The starting design is a nanobody set against a KTSC domain-containing protein from Agrilactobacillus composti, where it covers a helical face and the strand beside it.

Target sequence: MIQLIELKLLSQSGNIVTYEFIVESEQRGQVQYNFESGQYRVEQQTITKYPTSYLVHLIAKLAEFSNLNQFPNSYTIAWY

Starting nanobody: QVQLQESGGGLVQPGGSLRLSCAASGSSISYLLLGWYRQPPGKQREWVATIDEDGEAAYADSVKGRFAISRDNAKNTVYLQMNDLKPEDTAVYYCNAGSDTEQSWGQGTQVTVSS

Modelled complex:
């Protein structure tokens, strides 16, 4: 079964990008990622906690964007 | 607050291997997301690898198949096994550990790949 996180770029200011994310089309949140340091902050709109594999894939994808210096306006993360 | 200290860096020839360690103190890493980053000379810090509490790992394309991140919760330590090293792997390597809202960083360890 494929797991999904959908991303939408909300803003970029200084060294920080902010994305809205939607886990499995159900749980919404925002993530701020500092592409200079690798520091991040994740805030979710609901109290339901998904497995940490979702956090790993979210952060790894943002880190990949940072490595490429390319921050798409929308993206869908998918894994098995 | 977790405190992190890297070790295991050094000078190595191309094709060689090194194992980096990152010892944590102050609190347990058992439920933390752990990572390795590196900063090549004159470049921005870049992500290398991340591992979650269950051991699921992700890697930058440039290191896939050559590097392996692991964690030993009993020793409160995260590792980076680096094989088939290349000159472009030369950098200061930093570990980090944290929750979804707060991360701590080590001081870095120098890895130099040169003939």
């Amino acid at each position: 079964m494929i797991q999904l996180i959908e991303l939408k770029l909300l803003s970029q200011s200084g060294n920080i990008v902010t994305y809205e994310f939607i886990v499995e089309s159900e749980q919404r949140g925002q993530v701020q990622y500092n592409f200079e340091s690798g520091q991040y902050r994740v805030e979710q709109q609901t109290i339901t906690k998904y497995p940490t594999s979702y956090l790993v894939h979210l952060i790894a994808k943002l880190a990949e964007f940072s490595n490429l210096n390319q921050f798409p306006n929308s993206y869908t993360i998918a894994w098995y | 607050q977790v405190q992190l200290q890297e070790s295991g860096g050094g000078l190595v020839q191309p094709g060689g291997s090194l194992r980096l360690s990152c010892a944590a103190s102050g609190s347990s890493i058992s439920y933390l997301l752990l990572g390795w980053y590196r900063q090549p000379p004159g470049k921005q810090r870049e992500w290398v690898a991340t591992i979650d509490e269950d051991g699921e790992a992700a890697y930058a394309d440039s290191v896939k198949g050559r590097f392996a991140i692991s964690r030993d919760n009993a020793k409160n330590t995260v590792y980076l096994q680096m094989n088939d090293l290349k000159p472009e792997d030369t950098a200061v390597y930093y570990c980090n550990a944290g929750s979804d809202t707060e991360q701590s960083w080590g001081q870095g360890t120098q890895v130099t790949v040169s003939s």

Numbering is sequential along each chain, not by an antibody scheme. All structures and binding effects are computed rather than measured, and may be mistaken.

Binder Leu33 in CDR1, Asp52, Glu53 and Glu56 in CDR2, and framework Trp47 meet the helical face. CDR3 and the framework's Tyr37 and Trp105 lie along target Ser37 to Val42. Each trial mutates the baseline, the best design so far.

Trial 1 makes T50Y in CDR2, where the threonine only grazes target Val56. The model suggests that this raises affinity, and it becomes the baseline. The tyrosine rests against target Ile59 and Ala60, probably covering nonpolar surface that threonine cannot reach. Binder Tyr37 gains a hydrogen bond to target Tyr33, and binder Ser99 a backbone bond to target Tyr40.

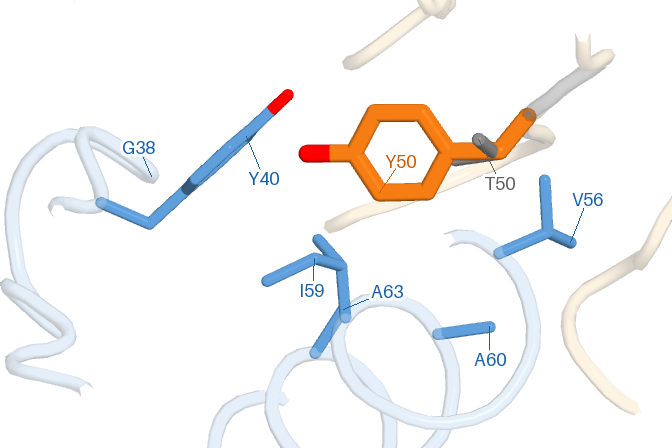
T50Y near target Val56, Ile59 and Ala60, with the old side chain gray, the new one orange and target residues blue. Throughout, dashed lines are the polar contacts of just the one model drawn; the description keeps to bonds found in a majority of the models.

Trial 2, L33W, replaces a leucine lying against target Tyr40, Leu55, Val56 and Ile59. The variant is predicted to engage the target far less tightly than the baseline. No reliable placement emerges, possibly because the indole is too bulky for this hydrophobic patch.

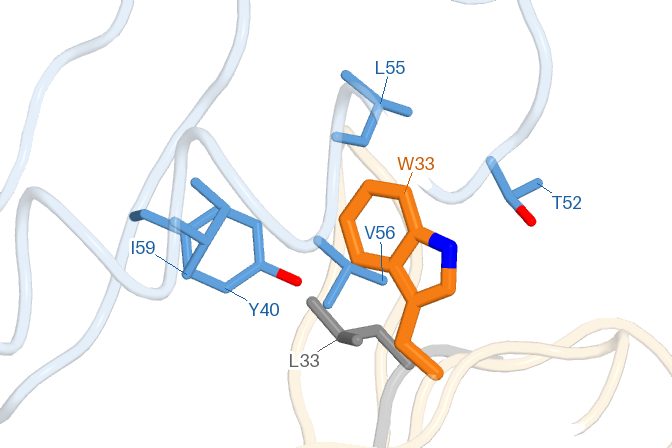
L33W with target Tyr40, Leu55, Val56 and Ile59.

Trial 3, Y50Q, removes the ring contacting target Ile59 and Ala60. The computed interaction is much weaker. The binder's position becomes uncertain, and a flexible, polar amide may be a poor cover for these nonpolar residues.

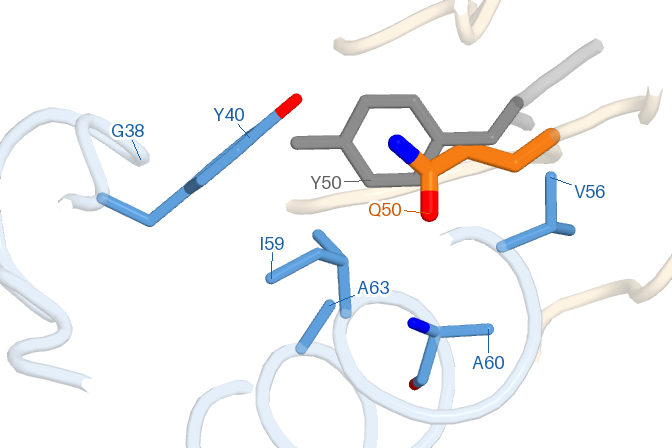
Y50Q with target Val56, Ile59 and Ala60.

Trial 4, T101P, changes a CDR3 threonine that leans on target Arg41. With proline, the modelled complex is weaker. Pro101 hardly reaches Arg41, and although binder Asp100 now contacts that residue, backbone bonds from binder Ser99 and Asp100 to target Tyr40 and Val42 disappear. Proline's constrained backbone probably disturbs the loop's pairing with the strand.

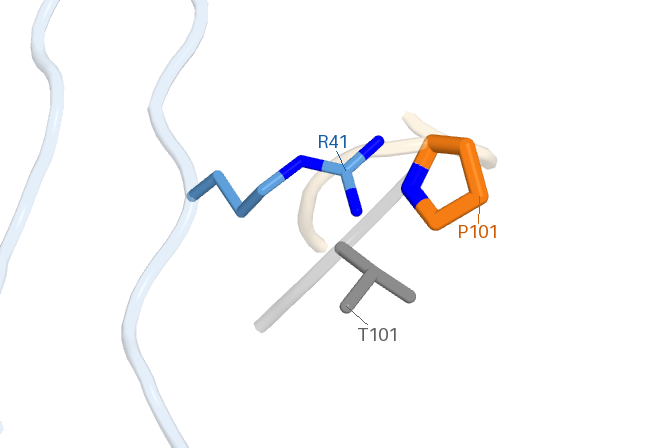
T101P beside target Arg41, with the old binder overlaid on the new pose.

Trial 5, Y50S, puts a small side chain in place of the tyrosine on target Ile59 and Ala60. It is predicted to be a major setback. Serine merely brushes target Val56, apparently too short to fill the space, and binder Tyr37 loses its contacts with target Tyr33 and Gly38.

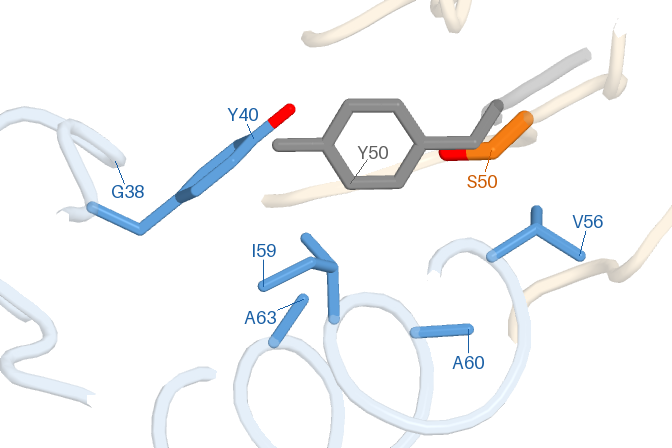
Y50S with target Val56, Ile59 and Ala60.

Trial 6, Y50N, exchanges the same tyrosine for a short amide. Affinity is estimated to be lower than the baseline's. Asparagine hydrogen-bonds to the backbone of target Val56, which seems not to repay the lost contact with Ile59 and Ala60. Binder Tyr37 also loses its bond to target Tyr33.

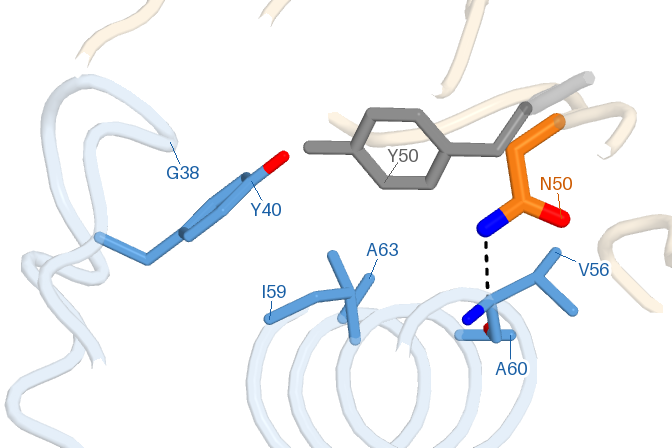
Y50N with target Val56, Ile59 and Ala60.

Trial 7, Y50W, enlarges the ring facing target Ile59 and Ala60. The model suggests that this leaves affinity far lower. Tryptophan keeps both contacts and reaches target Tyr40, but binder Leu33 loses Tyr40 and binder Thr101 loses target Arg41. The larger ring may crowd its neighbors, so aromatic character alone appears insufficient.

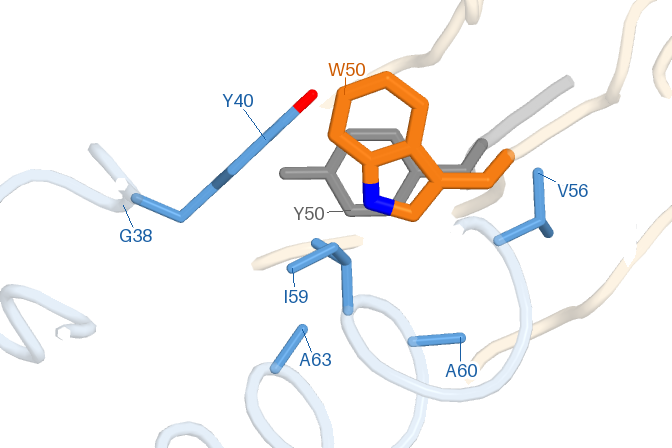
Y50W with target Tyr40, Ile59 and Ala60.

Trial 8, L33F, substitutes the leucine touching target Tyr40, Leu55, Val56 and Ile59. The variant is expected to bind much less tightly. Phenylalanine meets the same residues, so its own contacts do not explain the drop. Binder Thr101 and Gln103 lose packing against target Arg41 and Gln39, hinting that the ring nudges the binder out of fit.

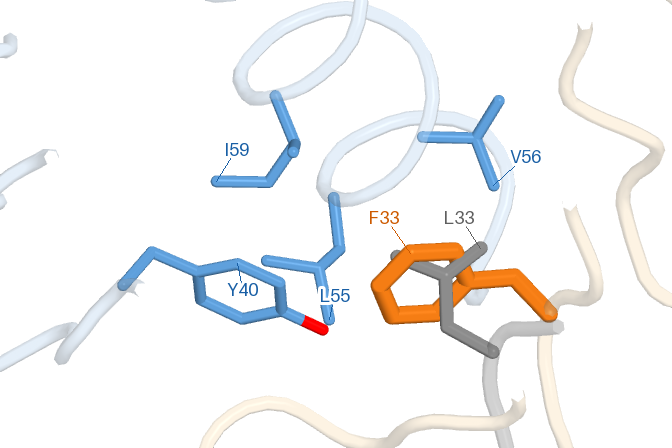
L33F with target Tyr40, Leu55, Val56 and Ile59.

Trial 9, D100I, changes a CDR3 aspartate that contacts target Val42 and pairs with its backbone. The predicted interaction is stronger, and the mutation joins the baseline. Isoleucine keeps the pairing and also meets target Gln45 and Leu55, while binder Thr101 and Gln103 gain backbone bonds to target Arg41 and Gln39. Binder Leu33 and Ser99 let go of target Tyr40. An uncharged, branched side chain probably suits this partly nonpolar spot better than a carboxylate.

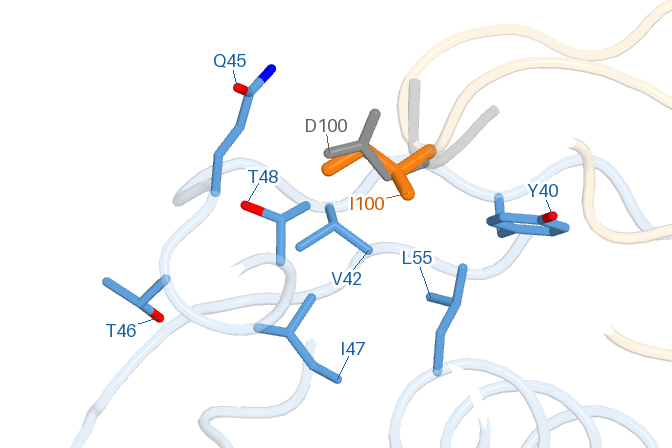
D100I with target Val42, Gln45 and Leu55.

Trial 10, L33R, puts a charge where leucine now contacts target Leu55, Val56 and Ile59. The modelled complex is far weaker. Arginine retains only Leu55, and binder Tyr37 loses its hold on target Tyr33 and Gly38. A long, charged side chain is probably ill suited to this hydrophobic patch.

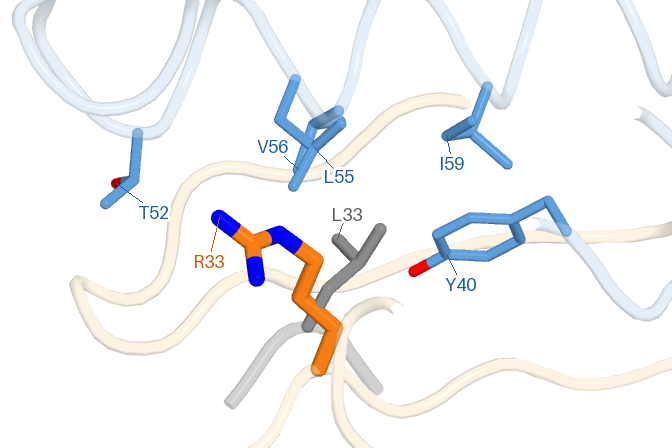
L33R with target Leu55, Val56 and Ile59.

Trial 11, E102N, alters a CDR3 glutamate that only skims target Gln39 and Tyr40. The prediction is a wash, and the baseline stands. Asparagine makes no lasting contact, and binder Gln103 loses its backbone bond to Gln39. The charge at position 102 seems to contribute little.

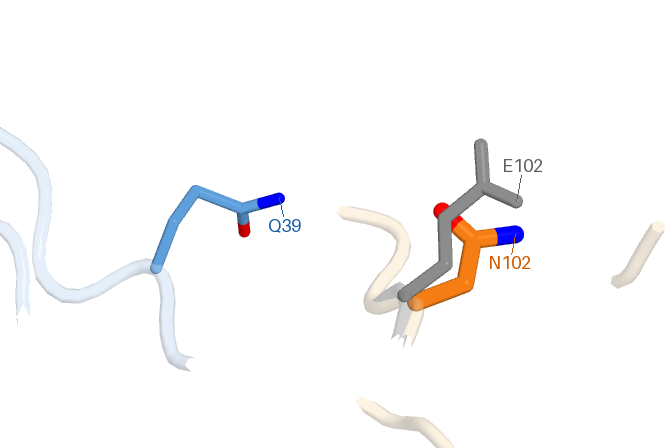
E102N beside target Gln39.

Trial 12, E102D, shortens that lightly engaged glutamate but keeps its charge. Estimated affinity is close to the baseline's, and the mutation is not kept. Aspartate just grazes target Arg41, and the same Gln103 backbone bond is lost. Position 102 appears peripheral.

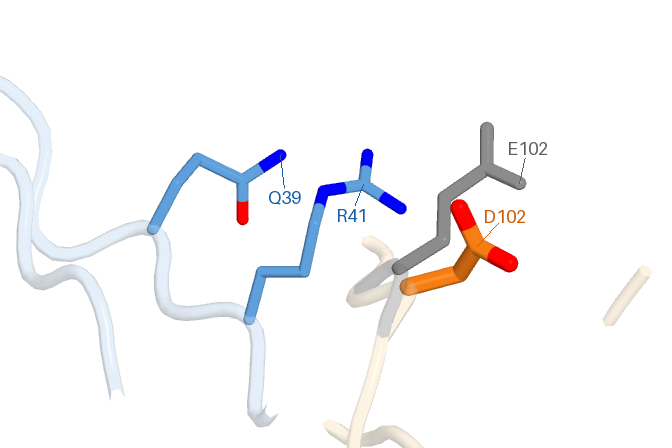
E102D with target Gln39 and Arg41.

Trial 13, D52E, lengthens a CDR2 aspartate that contacts target Thr52 and Val56 and hydrogen-bonds to Thr52 and the Ser53 backbone. The model suggests higher affinity, and the mutation is carried forward. Glutamate keeps the Thr52 bond and both contacts, trading the backbone bond for packing against Ser53. Its extra methylene may let it lie more snugly along the helix.

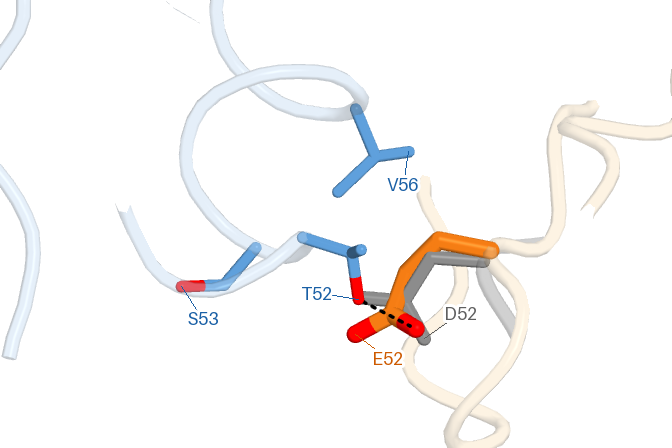
D52E with target Thr52, Ser53 and Val56.

Trial 14, T101V, replaces the threonine that touches target Arg41 and now bonds to it through the binder backbone. The variant is predicted to bind about as tightly as the baseline, which is retained. Valine preserves both interactions, suggesting that the hydroxyl is dispensable.

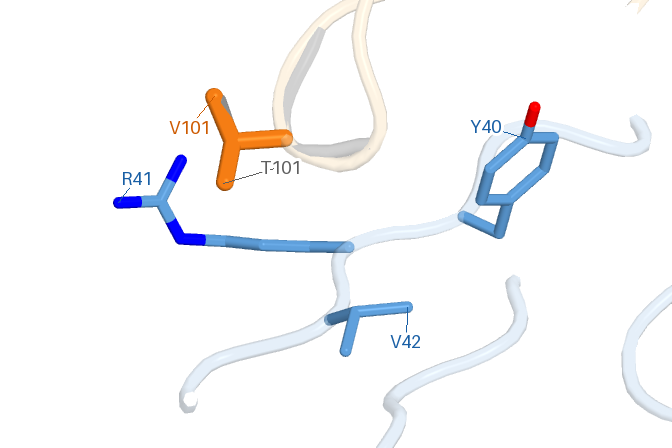
T101V with target Tyr40, Arg41 and Val42.

Trial 15, I100W, replaces the isoleucine that pairs with target Val42 and contacts Gln45 and Leu55. The computed interaction is much weaker. Tryptophan reaches target Ile47, Thr48 and Tyr54 and bonds to the backbone of target Tyr50, but the Val42 pairing is lost, as is binder Glu52's bond to target Thr52. Despite new bonds elsewhere, its bulk seems to pull the loop out of position.

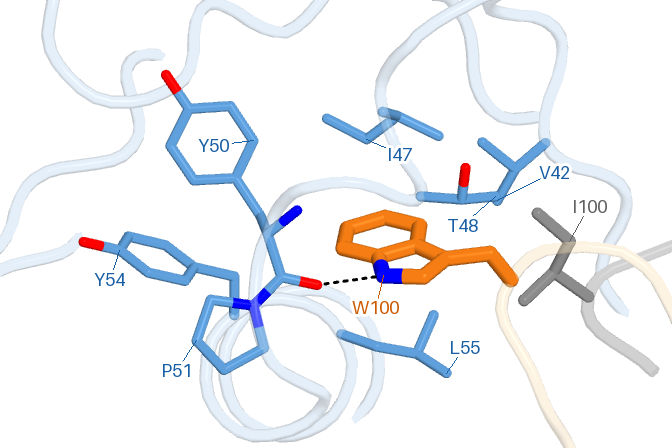
I100W with target Val42, Ile47, Thr48, Tyr50, Tyr54 and Leu55.

Trial 16, I100T, swaps the same isoleucine for a smaller, polar residue. The modelled complex is about as tight, so isoleucine stays. Threonine keeps the pairing, touches target Val42 and Leu55, and hydrogen-bonds to target Gln45. A neutral, beta-branched side chain may matter more here than hydrophobicity itself.

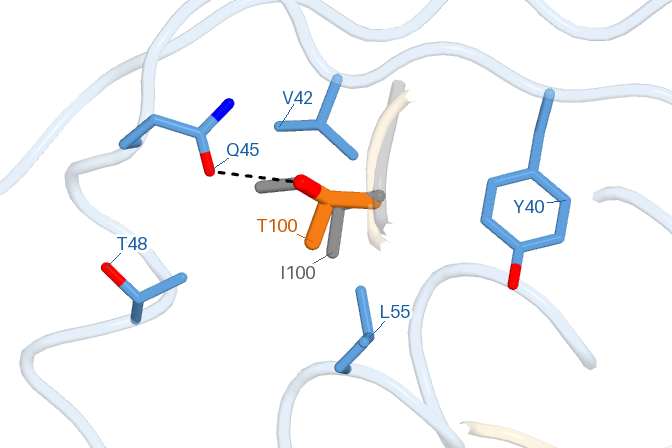
I100T with target Val42, Gln45 and Leu55.

Trial 17, Q103A, trims a CDR3 glutamine that lies against target Gln39 and Tyr40 and hydrogen-bonds to both. A large setback is predicted. Alanine scarcely reaches target Ser37 and Gln39, the binder shifts, and its Leu33 leaves target Leu55, Val56 and Ile59. The glutamine probably anchors the whole arrangement.

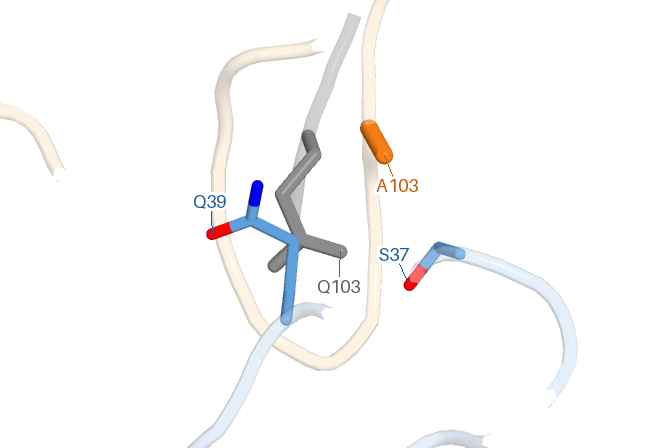
Q103A with target Ser37 and Gln39, the old binder overlaid on the new pose.

Trial 18, A58V, enlarges a CDR2 alanine in faint contact with target Val56 and Ala60. Affinity is estimated to be near the baseline's, and the mutation is not adopted. Valine settles against Ala60 and binder Glu56 gains a bond to target Ser53, but binder Glu52 loses Ser53 and binder Thr101 loses its backbone bond to target Arg41. These changes may cancel.

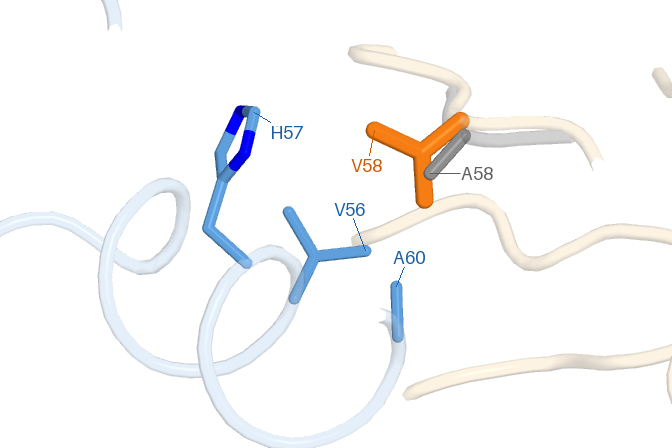
A58V with target Val56, His57 and Ala60.

The best design overall is T50Y+D52E+D100I. It is predicted to bind far better than the start, and its interface is modelled with confidence.

Final nanobody: QVQLQESGGGLVQPGGSLRLSCAASGSSISYLLLGWYRQPPGKQREWVAYIEEDGEAAYADSVKGRFAISRDNAKNTVYLQMNDLKPEDTAVYYCNAGSITEQSWGQGTQVTVSS

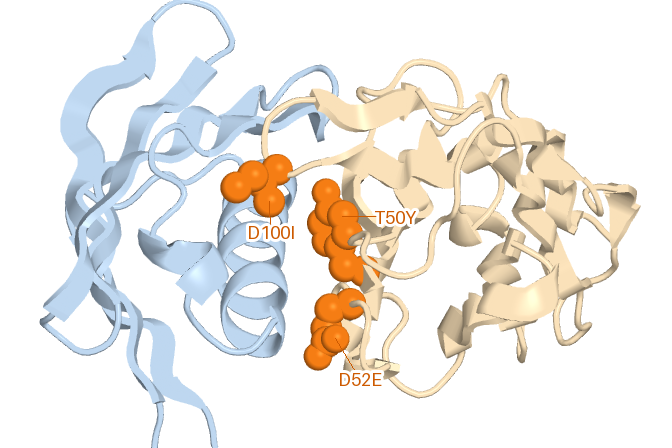
The final complex, target pale blue and binder pale orange, with side chains that differ from the start as orange spheres.

On the target's helical face, the predictions favor closely sized side chains: leucine at binder position 33 against Leu55, Val56 and Ile59, tyrosine at 50 against Tyr40, Ile59 and Ala60, and glutamate over aspartate at 52 beside Thr52 and Ser53. Along the target's strand, they favor a neutral, beta-branched residue at binder position 100 that keeps the backbone pairing with Val42, and glutamine at 103 bonding to Gln39 and Tyr40. Binder Tyr37, Trp47 and Trp105 also contact the target but are untested, while positions 58, 101 and 102 tolerate conservative changes. The predictions argue against aromatics or arginine at 33, smaller polar residues or tryptophan at 50, aspartate or tryptophan at 100, proline at 101 and alanine at 103.